# Shaping a nanobody against arsenate reductase

An arginine on a helix of this Alteromonadales arsenate reductase offers a binder both a positive charge to pair with and a long stem to lean against. Our binder is a nanobody, numbered sequentially along its chain rather than by an antibody scheme.

Target: MTTLYGIKNCDTIKKARKWLEQHNIPFTFHDYRTDGLDTAWLAERIDELGIEALVNKRGTTYRQLGEAQKVAIENQNKQETLELLIAMPAMIKRPLLRYQDKSYLGFKADQYASLFNAN

Starting nanobody: QVQLQESGGGLVQPGGSLRLSCAASGLTVSLHLIGWFRQAPGKEREFVAMINGFRGTTDYADSVKGRFTISRDNGKNTVYLQMDSLKPEDTAVYYCAAGPADTDGYRLLKEYHSWGQGTQVTVSS

Folding the sequences together gives this model.
Amino acid sequence: MTTLYGIKNCDTIKKARKWLEQHNIPFTFHDYRTDGLDTAWLAERIDELGIEALVNKRGTTYRQLGEAQKVAIENQNKQETLELLIAMPAMIKRPLLRYQDKSYLGFKADQYASLFNAN
Amino acid sequence: QVQLQESGGGLVQPGGSLRLSCAASGLTVSLHLIGWFRQAPGKEREFVAMINGFRGTTDYADSVKGRFTISRDNGKNTVYLQMDSLKPEDTAVYYCAAGPADTDGYRLLKEYHSWGQGTQVTVSS
Repeated sequence: MTTLYGIKNCDTIKKARKWLEQHNIPFTFHDYRTDGLDTAWLAERIDELGIEALVNKRGTTYRQLGEAQKVAIENQNKQETLELLIAMPAMIKRPLLRYQDKSYLGFKADQYASLFNAN
Repeated sequence: QVQLQESGGGLVQPGGSLRLSCAASGLTVSLHLIGWFRQAPGKEREFVAMINGFRGTTDYADSVKGRFTISRDNGKNTVYLQMDSLKPEDTAVYYCAAGPADTDGYRLLKEYHSWGQGTQVTVSS
């Protein structure tokens, strides 16, 4: 099962979806905003990938956090980071690809080609 | 796992008041976008009011401005809609909805991933 996670109107999501479609890779897209975001699922992604890898600090949403919230993320407070990411999924790095029980962050065409054996 | 429970609806005369409550579990109202929507018979669900817990902002549909007030109680994880000066055209099922706080599209139904079952408000003589 192949699932692509992100936010529908993001450029990198559009690129990843186009790549998968062009290479005839069947997949499901999960939009964090409209399809919701399961706390247990995200907790597993934090355990797998780590907070530093998963959190997008470059966007407007992160810049608008209060100081205590930024400190919680920097100190790797799992519970508070979970609550923040669920409420504001723009802070989750995207796309997130789930393929063969593993997660991959970001879209790189050469990485996807290697994962799916597409040249 | 997100659950929203509306209460406080009922029958009221024109000019009367009601206070709707939306009790939330599985999310923190102080971090989320919470909206109130309503649907009259034969009509589409329409935006009434929102409170964005993270941004600390509120907004209202033009038809209810000055009459309705949205508020929250973080200790009870509950959002309220105080409805004053009620009119027959306010008759509808009122729905509480929740979505992510990092959006400007709070008037759009698609921005909300969780919905309550609704509470009936009837304004009639």

Every structure here is computed, and the effect of each replacement is inferred from those models rather than measured.

That arginine is the target's R33, and the binder meets it with P100 and D102 of CDR3. From CDR1, L31 lies against the target's E83 and L84, and H32 against A87. From CDR2, F54 covers the target's Q64, L65 and M88. Each design is built on and compared with the reference, the best so far, which at first is the starting nanobody.

1. With L31Y, the binder's predicted association with the target weakens. Leucine rests on the target's E83 and L84. Tyrosine keeps both and reaches E80, where it adds a hydrogen bond. The contacts alone do not explain the decline, though a rigid ring may fit this helix less comfortably than leucine.

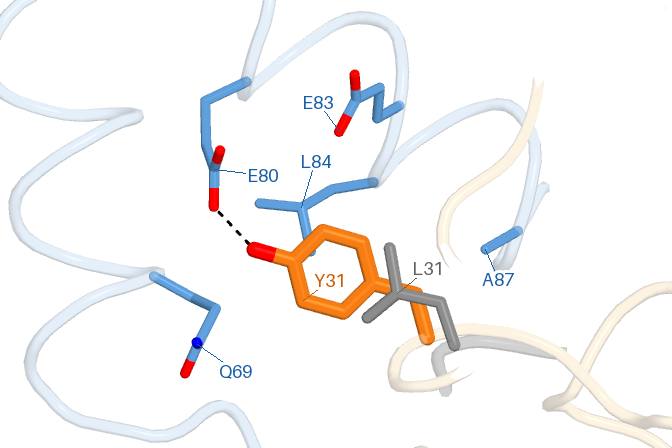
L31Y beside the target's E80, E83 and L84, with the old side chain gray, the new one orange and target residues blue. Throughout, dashed lines are the polar contacts of just the one model drawn; only those that persist from model to model count as bonds in the text.

2. In silico, L31I with P100L should sharply lower affinity. The reference sets L31 against the target's E83 and L84, and P100 against R33 and P89, but this design finds no reliable placement. Isoleucine branches closer to the backbone, and losing proline frees the loop, so either replacement could be responsible.

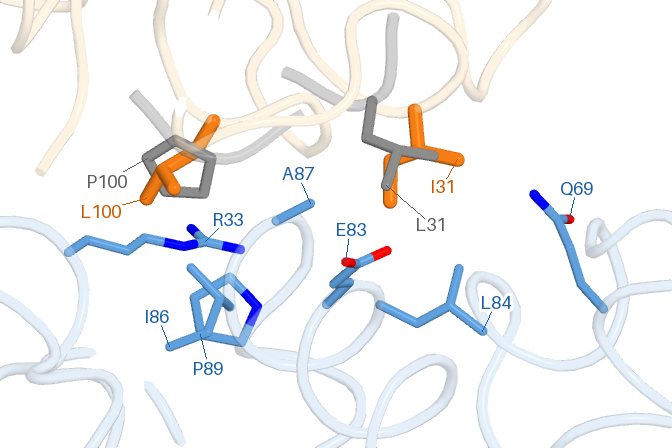
L31I and P100L with the target's R33, E83, L84 and P89.

3. For A101I, the predicted effect on binding is strongly unfavorable. The binder's A101 makes a backbone-to-backbone hydrogen bond with the target's A87, and with isoleucine the model cannot settle on a complex. Main chains this close probably leave little room for a bulky, branched side chain.

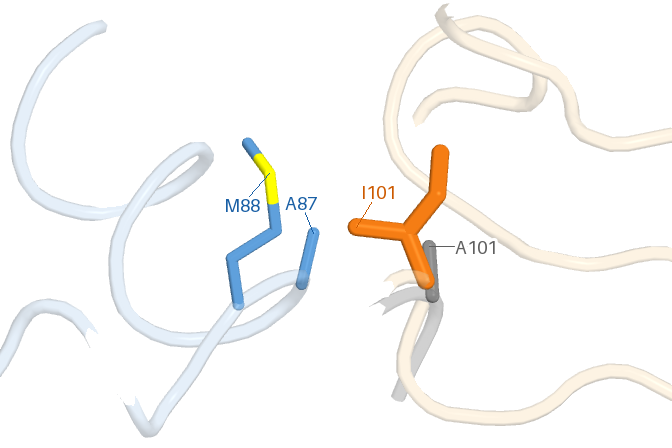
A101I next to the target's A87 and M88.

4. Under F54R and D102Y, modelled binding is much worse, and the docking becomes uncertain. The first replacement puts a charge where a ring covered the target's Q64, L65 and M88. The second removes the carboxylate that forms a salt bridge with R33. Both are plausible causes, and this design cannot separate them.

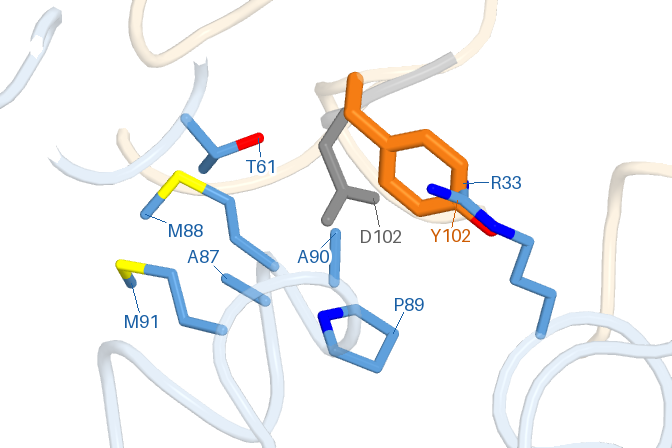
D102Y laid onto the earlier design's pose, near the target's R33, M88 and A90.

5. Next comes D102S, which is predicted to bind far more weakly than the reference. Aspartate pairs with the target's R33, hydrogen-bonds to it through the binder's backbone, rests on M88 and hydrogen-bonds to the backbone of A90. Serine yields no dependable complex. Since it adds no bulk, the likely problem is the missing charge and reach.

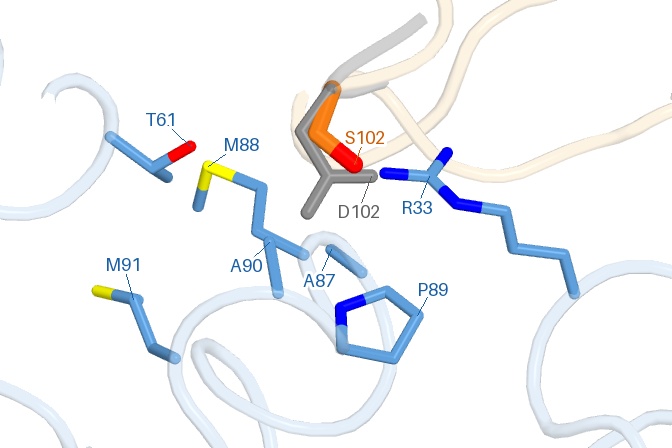
D102S laid onto the earlier design's pose, with the target's R33, M88 and A90.

6. When introduced together, L31V and A101L severely impair predicted binding, leaving no trustworthy arrangement. Valine shortens the side chain facing the target's E83 and L84, while leucine enlarges the one beside A87. Crowding at 101 would agree with design 3, but the valine may also contribute.

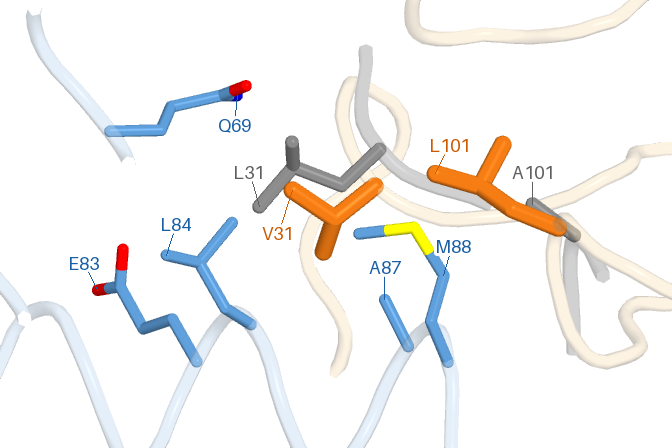
L31V and A101L laid onto the earlier design's pose, near the target's E83, L84 and A87.

7. With P100V, the modelled association deteriorates. Valine keeps proline's contacts with the target's R33 and P89 and also touches A87, so lost contacts are not the explanation. Proline's ring restricts the backbone, and it may hold CDR3 in a shape that presents the next two residues well.

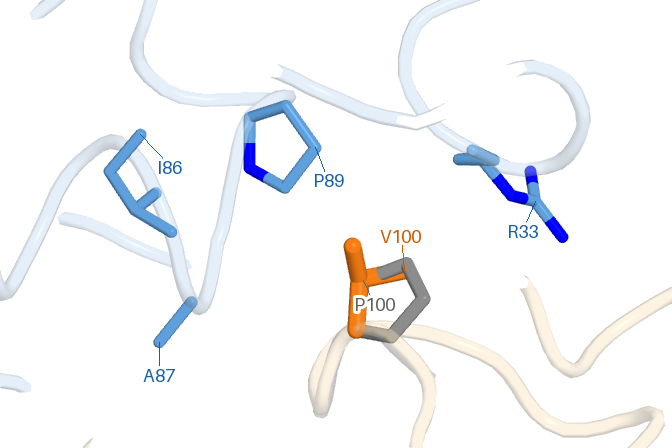
P100V among the target's R33, A87 and P89.

8. In silico, K110P should leave affinity about where it is. Lysine only grazes the target's T34, and so does proline. This CDR3 position tolerates both a lost charge and a stiffer backbone, which suggests that the lysine contributes little. The reference stays the same.

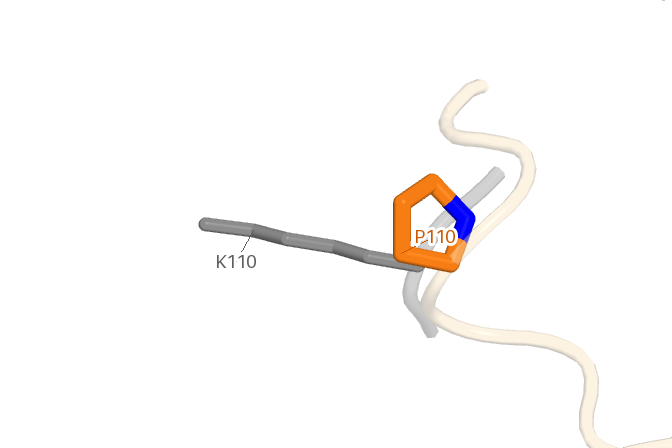
K110P, with no target residue close enough to be drawn.

9. For F54Y with E111R, the computed effect is very unfavorable, and no convincing complex emerges. Tyrosine adds a hydroxyl to the ring that lay on the target's Q64, L65 and M88. Arginine reverses the charge of a residue at the fringe of the target's R33. An awkward hydroxyl or repulsion between arginines could each be at work.

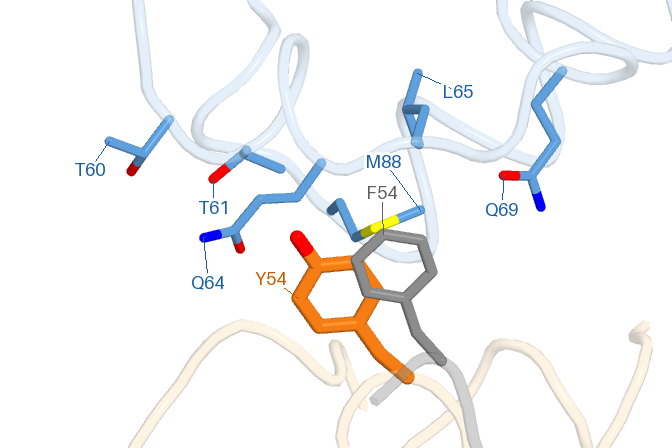
F54Y facing the target's Q64, L65 and M88.

10. Under A101S and K110Y, predicted binding is better, and this design becomes the reference. Serine keeps the backbone hydrogen bond to the target's A87, while tyrosine, like the lysine before it, just brushes T34. These unchanged contacts neither explain the gain nor assign it to one replacement. Serine does stay small, unlike the other residues tried at 101.

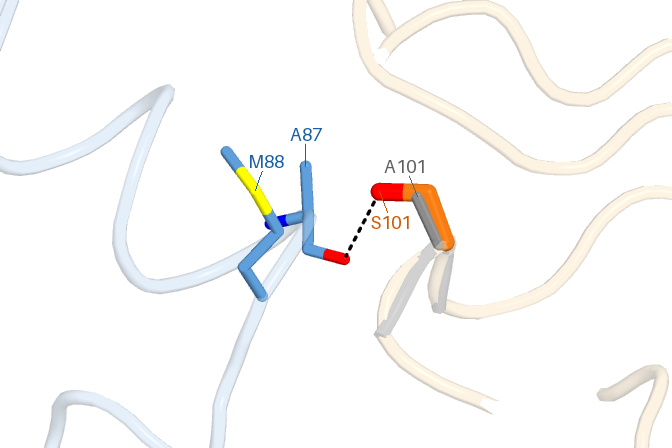
A101S beside the target's A87 and M88.

11. H32F follows, and it is expected to bind more strongly than the reference. Histidine touches the target's A87, whereas phenylalanine spreads across E83, I86 and A87. A fully nonpolar ring plausibly suits this stretch of helix better. Elsewhere, the binder's T28 gains backbone and side-chain hydrogen bonds to E83, and its Y110 settles against T34. The replacement is carried forward.

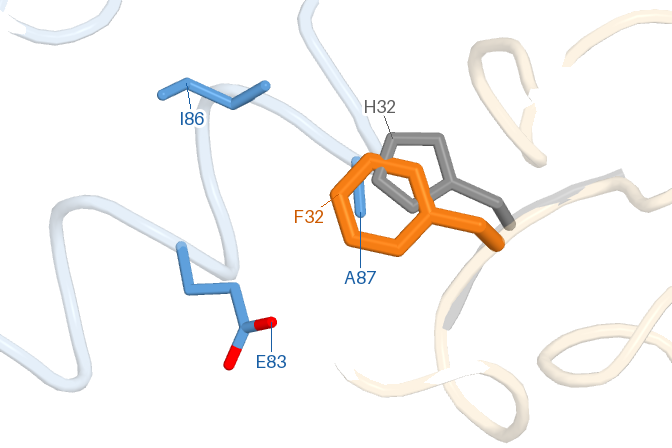
H32F against the target's E83, I86 and A87.

12. When introduced into this reference, P100S and E111W impair modelled binding. Serine keeps the target's P89 but loses R33. Tryptophan lies against R33 and T34, which glutamate only skimmed, and the binder's T103 also comes to touch R33. Losing proline may outweigh these additions, in keeping with design 7, but neither replacement is tested alone.

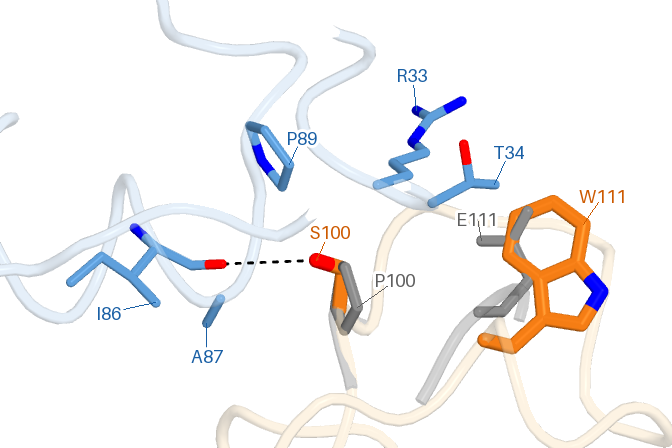
P100S and E111W around the target's R33, T34 and P89.

13. With L31A, the predicted association weakens. Alanine gives up leucine's hold on the target's E83 and L84 and makes only glancing contact with A87 and M88. Since both alanine and tyrosine fall short, this spot seems to prefer a medium-sized hydrophobic side chain.

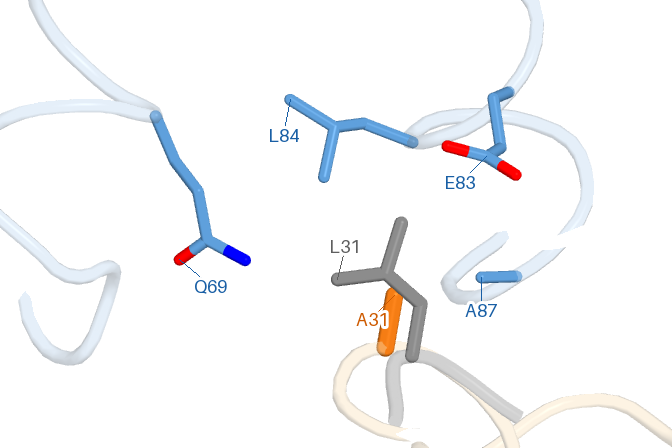
L31A near the target's E83, L84 and A87.

14. In silico, F54W should make little difference to affinity. In the current reference, phenylalanine touches the target's T61 as well as Q64, L65 and M88. Tryptophan retains all but T61. The patch apparently accommodates a larger ring without rewarding it, and F54 stays.

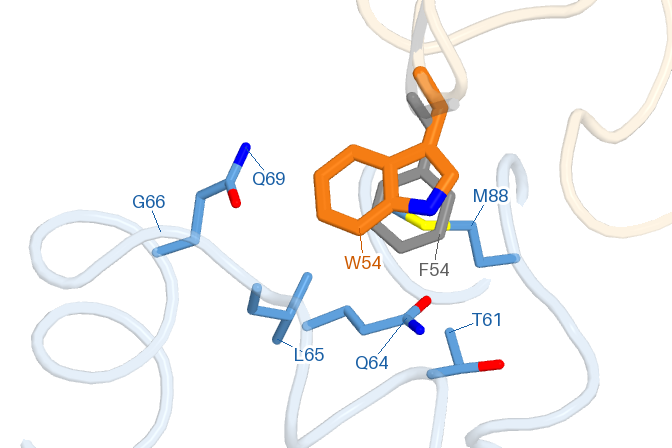
F54W over the target's T61, Q64, L65 and M88.

15. For L31R with F32K, the predicted effect is heavily unfavorable, and the binder has no well-defined position. Positive charges might seem a match for the target's E83. However, the outgoing residues also cover L84, I86 and A87, and nonpolar surface is a poor home for charged groups. How much each replacement costs is unknown.

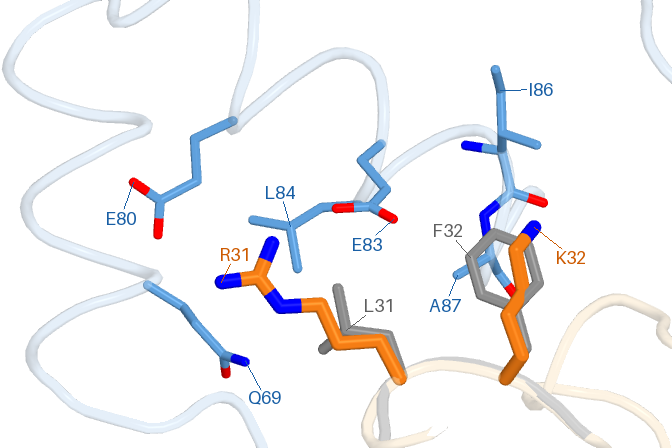
L31R and F32K laid onto the earlier design's pose, along the target's E83, L84, I86 and A87.

16. Under L31R and D102Y, computed binding is far worse, again without a reliable complex. The design gives up leucine on the target's E83 and L84, along with aspartate's links to R33 and A90. Design 5 suggests that losing the aspartate could suffice, so this says little about arginine at 31.

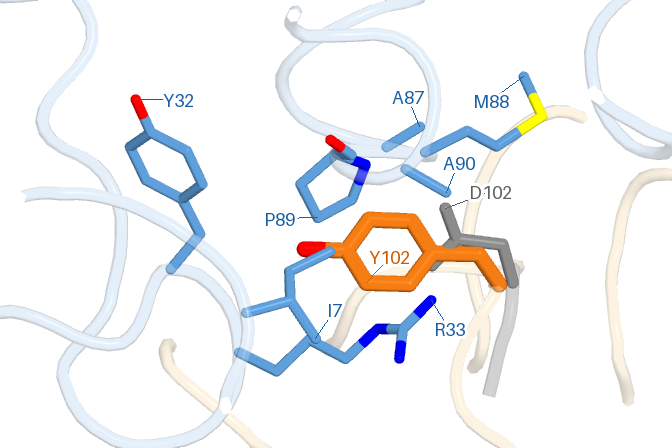
D102Y laid onto the earlier design's pose, beside the target's R33, M88 and A90.

17. E111Y is predicted to bind more strongly than the reference, and takes its place. Glutamate sits at the very edge of the target's R33 and T34, while tyrosine lies against both. An aromatic face can suit arginine's stem and flat charged head, and here it seems more useful than a distant opposite charge. Tryptophan reached the same residues in design 12, where P100S may have masked a benefit.

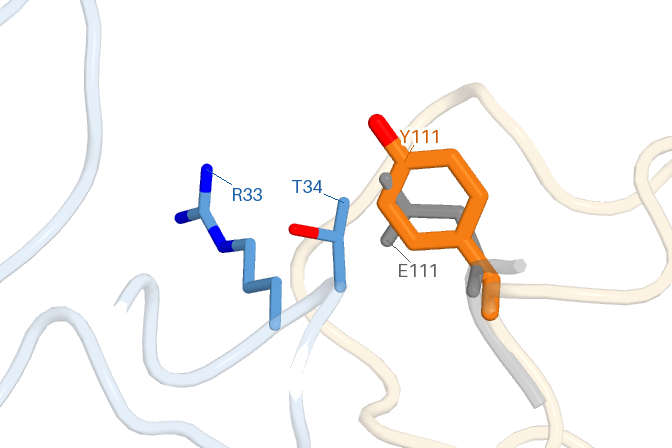
E111Y against the target's R33 and T34.

18. When introduced into this binder, T28H has essentially no effect on predicted binding. Histidine preserves threonine's backbone and side-chain hydrogen bonds to the target's E83 and adds some packing there. Either polar residue appears to serve, and T28 is kept.

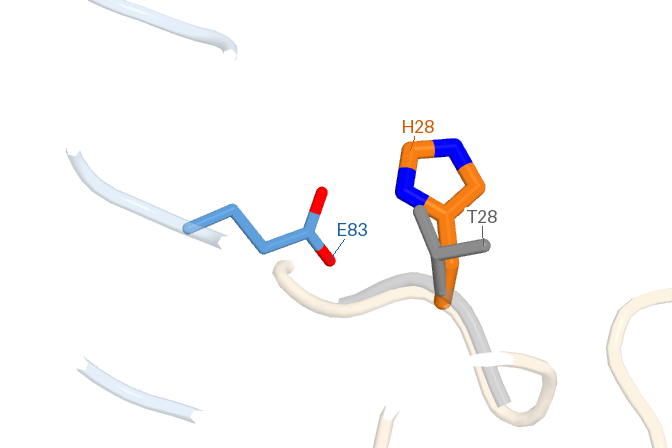
T28H beside the target's E83.

The best overall is design 17, which carries H32F, A101S, K110Y and E111Y. Its interface is modelled with confidence, and its predicted binding is far better than that of the starting nanobody.

Final nanobody: QVQLQESGGGLVQPGGSLRLSCAASGLTVSLFLIGWFRQAPGKEREFVAMINGFRGTTDYADSVKGRFTISRDNGKNTVYLQMDSLKPEDTAVYYCAAGPSDTDGYRLLYYYHSWGQGTQVTVSS

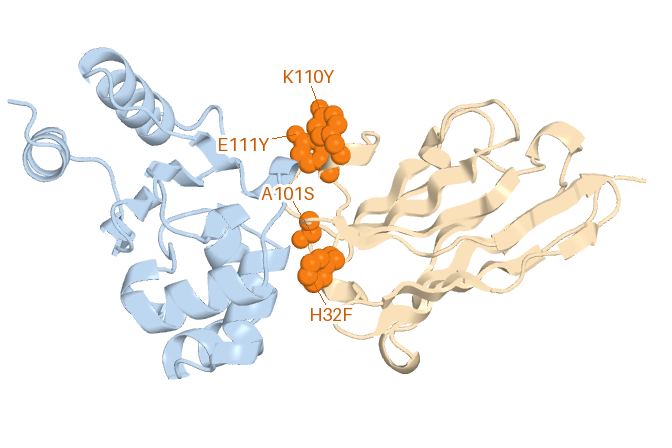
The whole final complex, with the target pale blue, the binder pale orange and side chains that differ from the start shown as orange spheres.

The predictions favor a binder that surrounds the target's R33. Aspartate at binder position 102 supplies the salt bridge and reaches the backbone of A90, proline at 100 rests on R33 and P89, and tyrosine at 111 covers R33 and T34. Position 101 appears to need a small residue, and in the final model serine's side chain joins its main chain in hydrogen-bonding to the backbone of A87. At the rim, the binder's Y110 touches T34, though its own contribution is unresolved, and its H113 contacts the R33 backbone, T34 and G36.

Along the target's helix from E83 to A87, the models favor leucine at binder position 31 and phenylalanine at 32, with threonine or histidine at 28 to hydrogen-bond to E83. The patch around the target's L65 and M88 accepts phenylalanine or tryptophan at 54. The predictions argue against replacing the binder's D102 or P100, adding bulk at 101, or making 31 much larger or smaller. Positive charges at 31, 32, 54 and 111 also look risky, although they were only tried in paired replacements.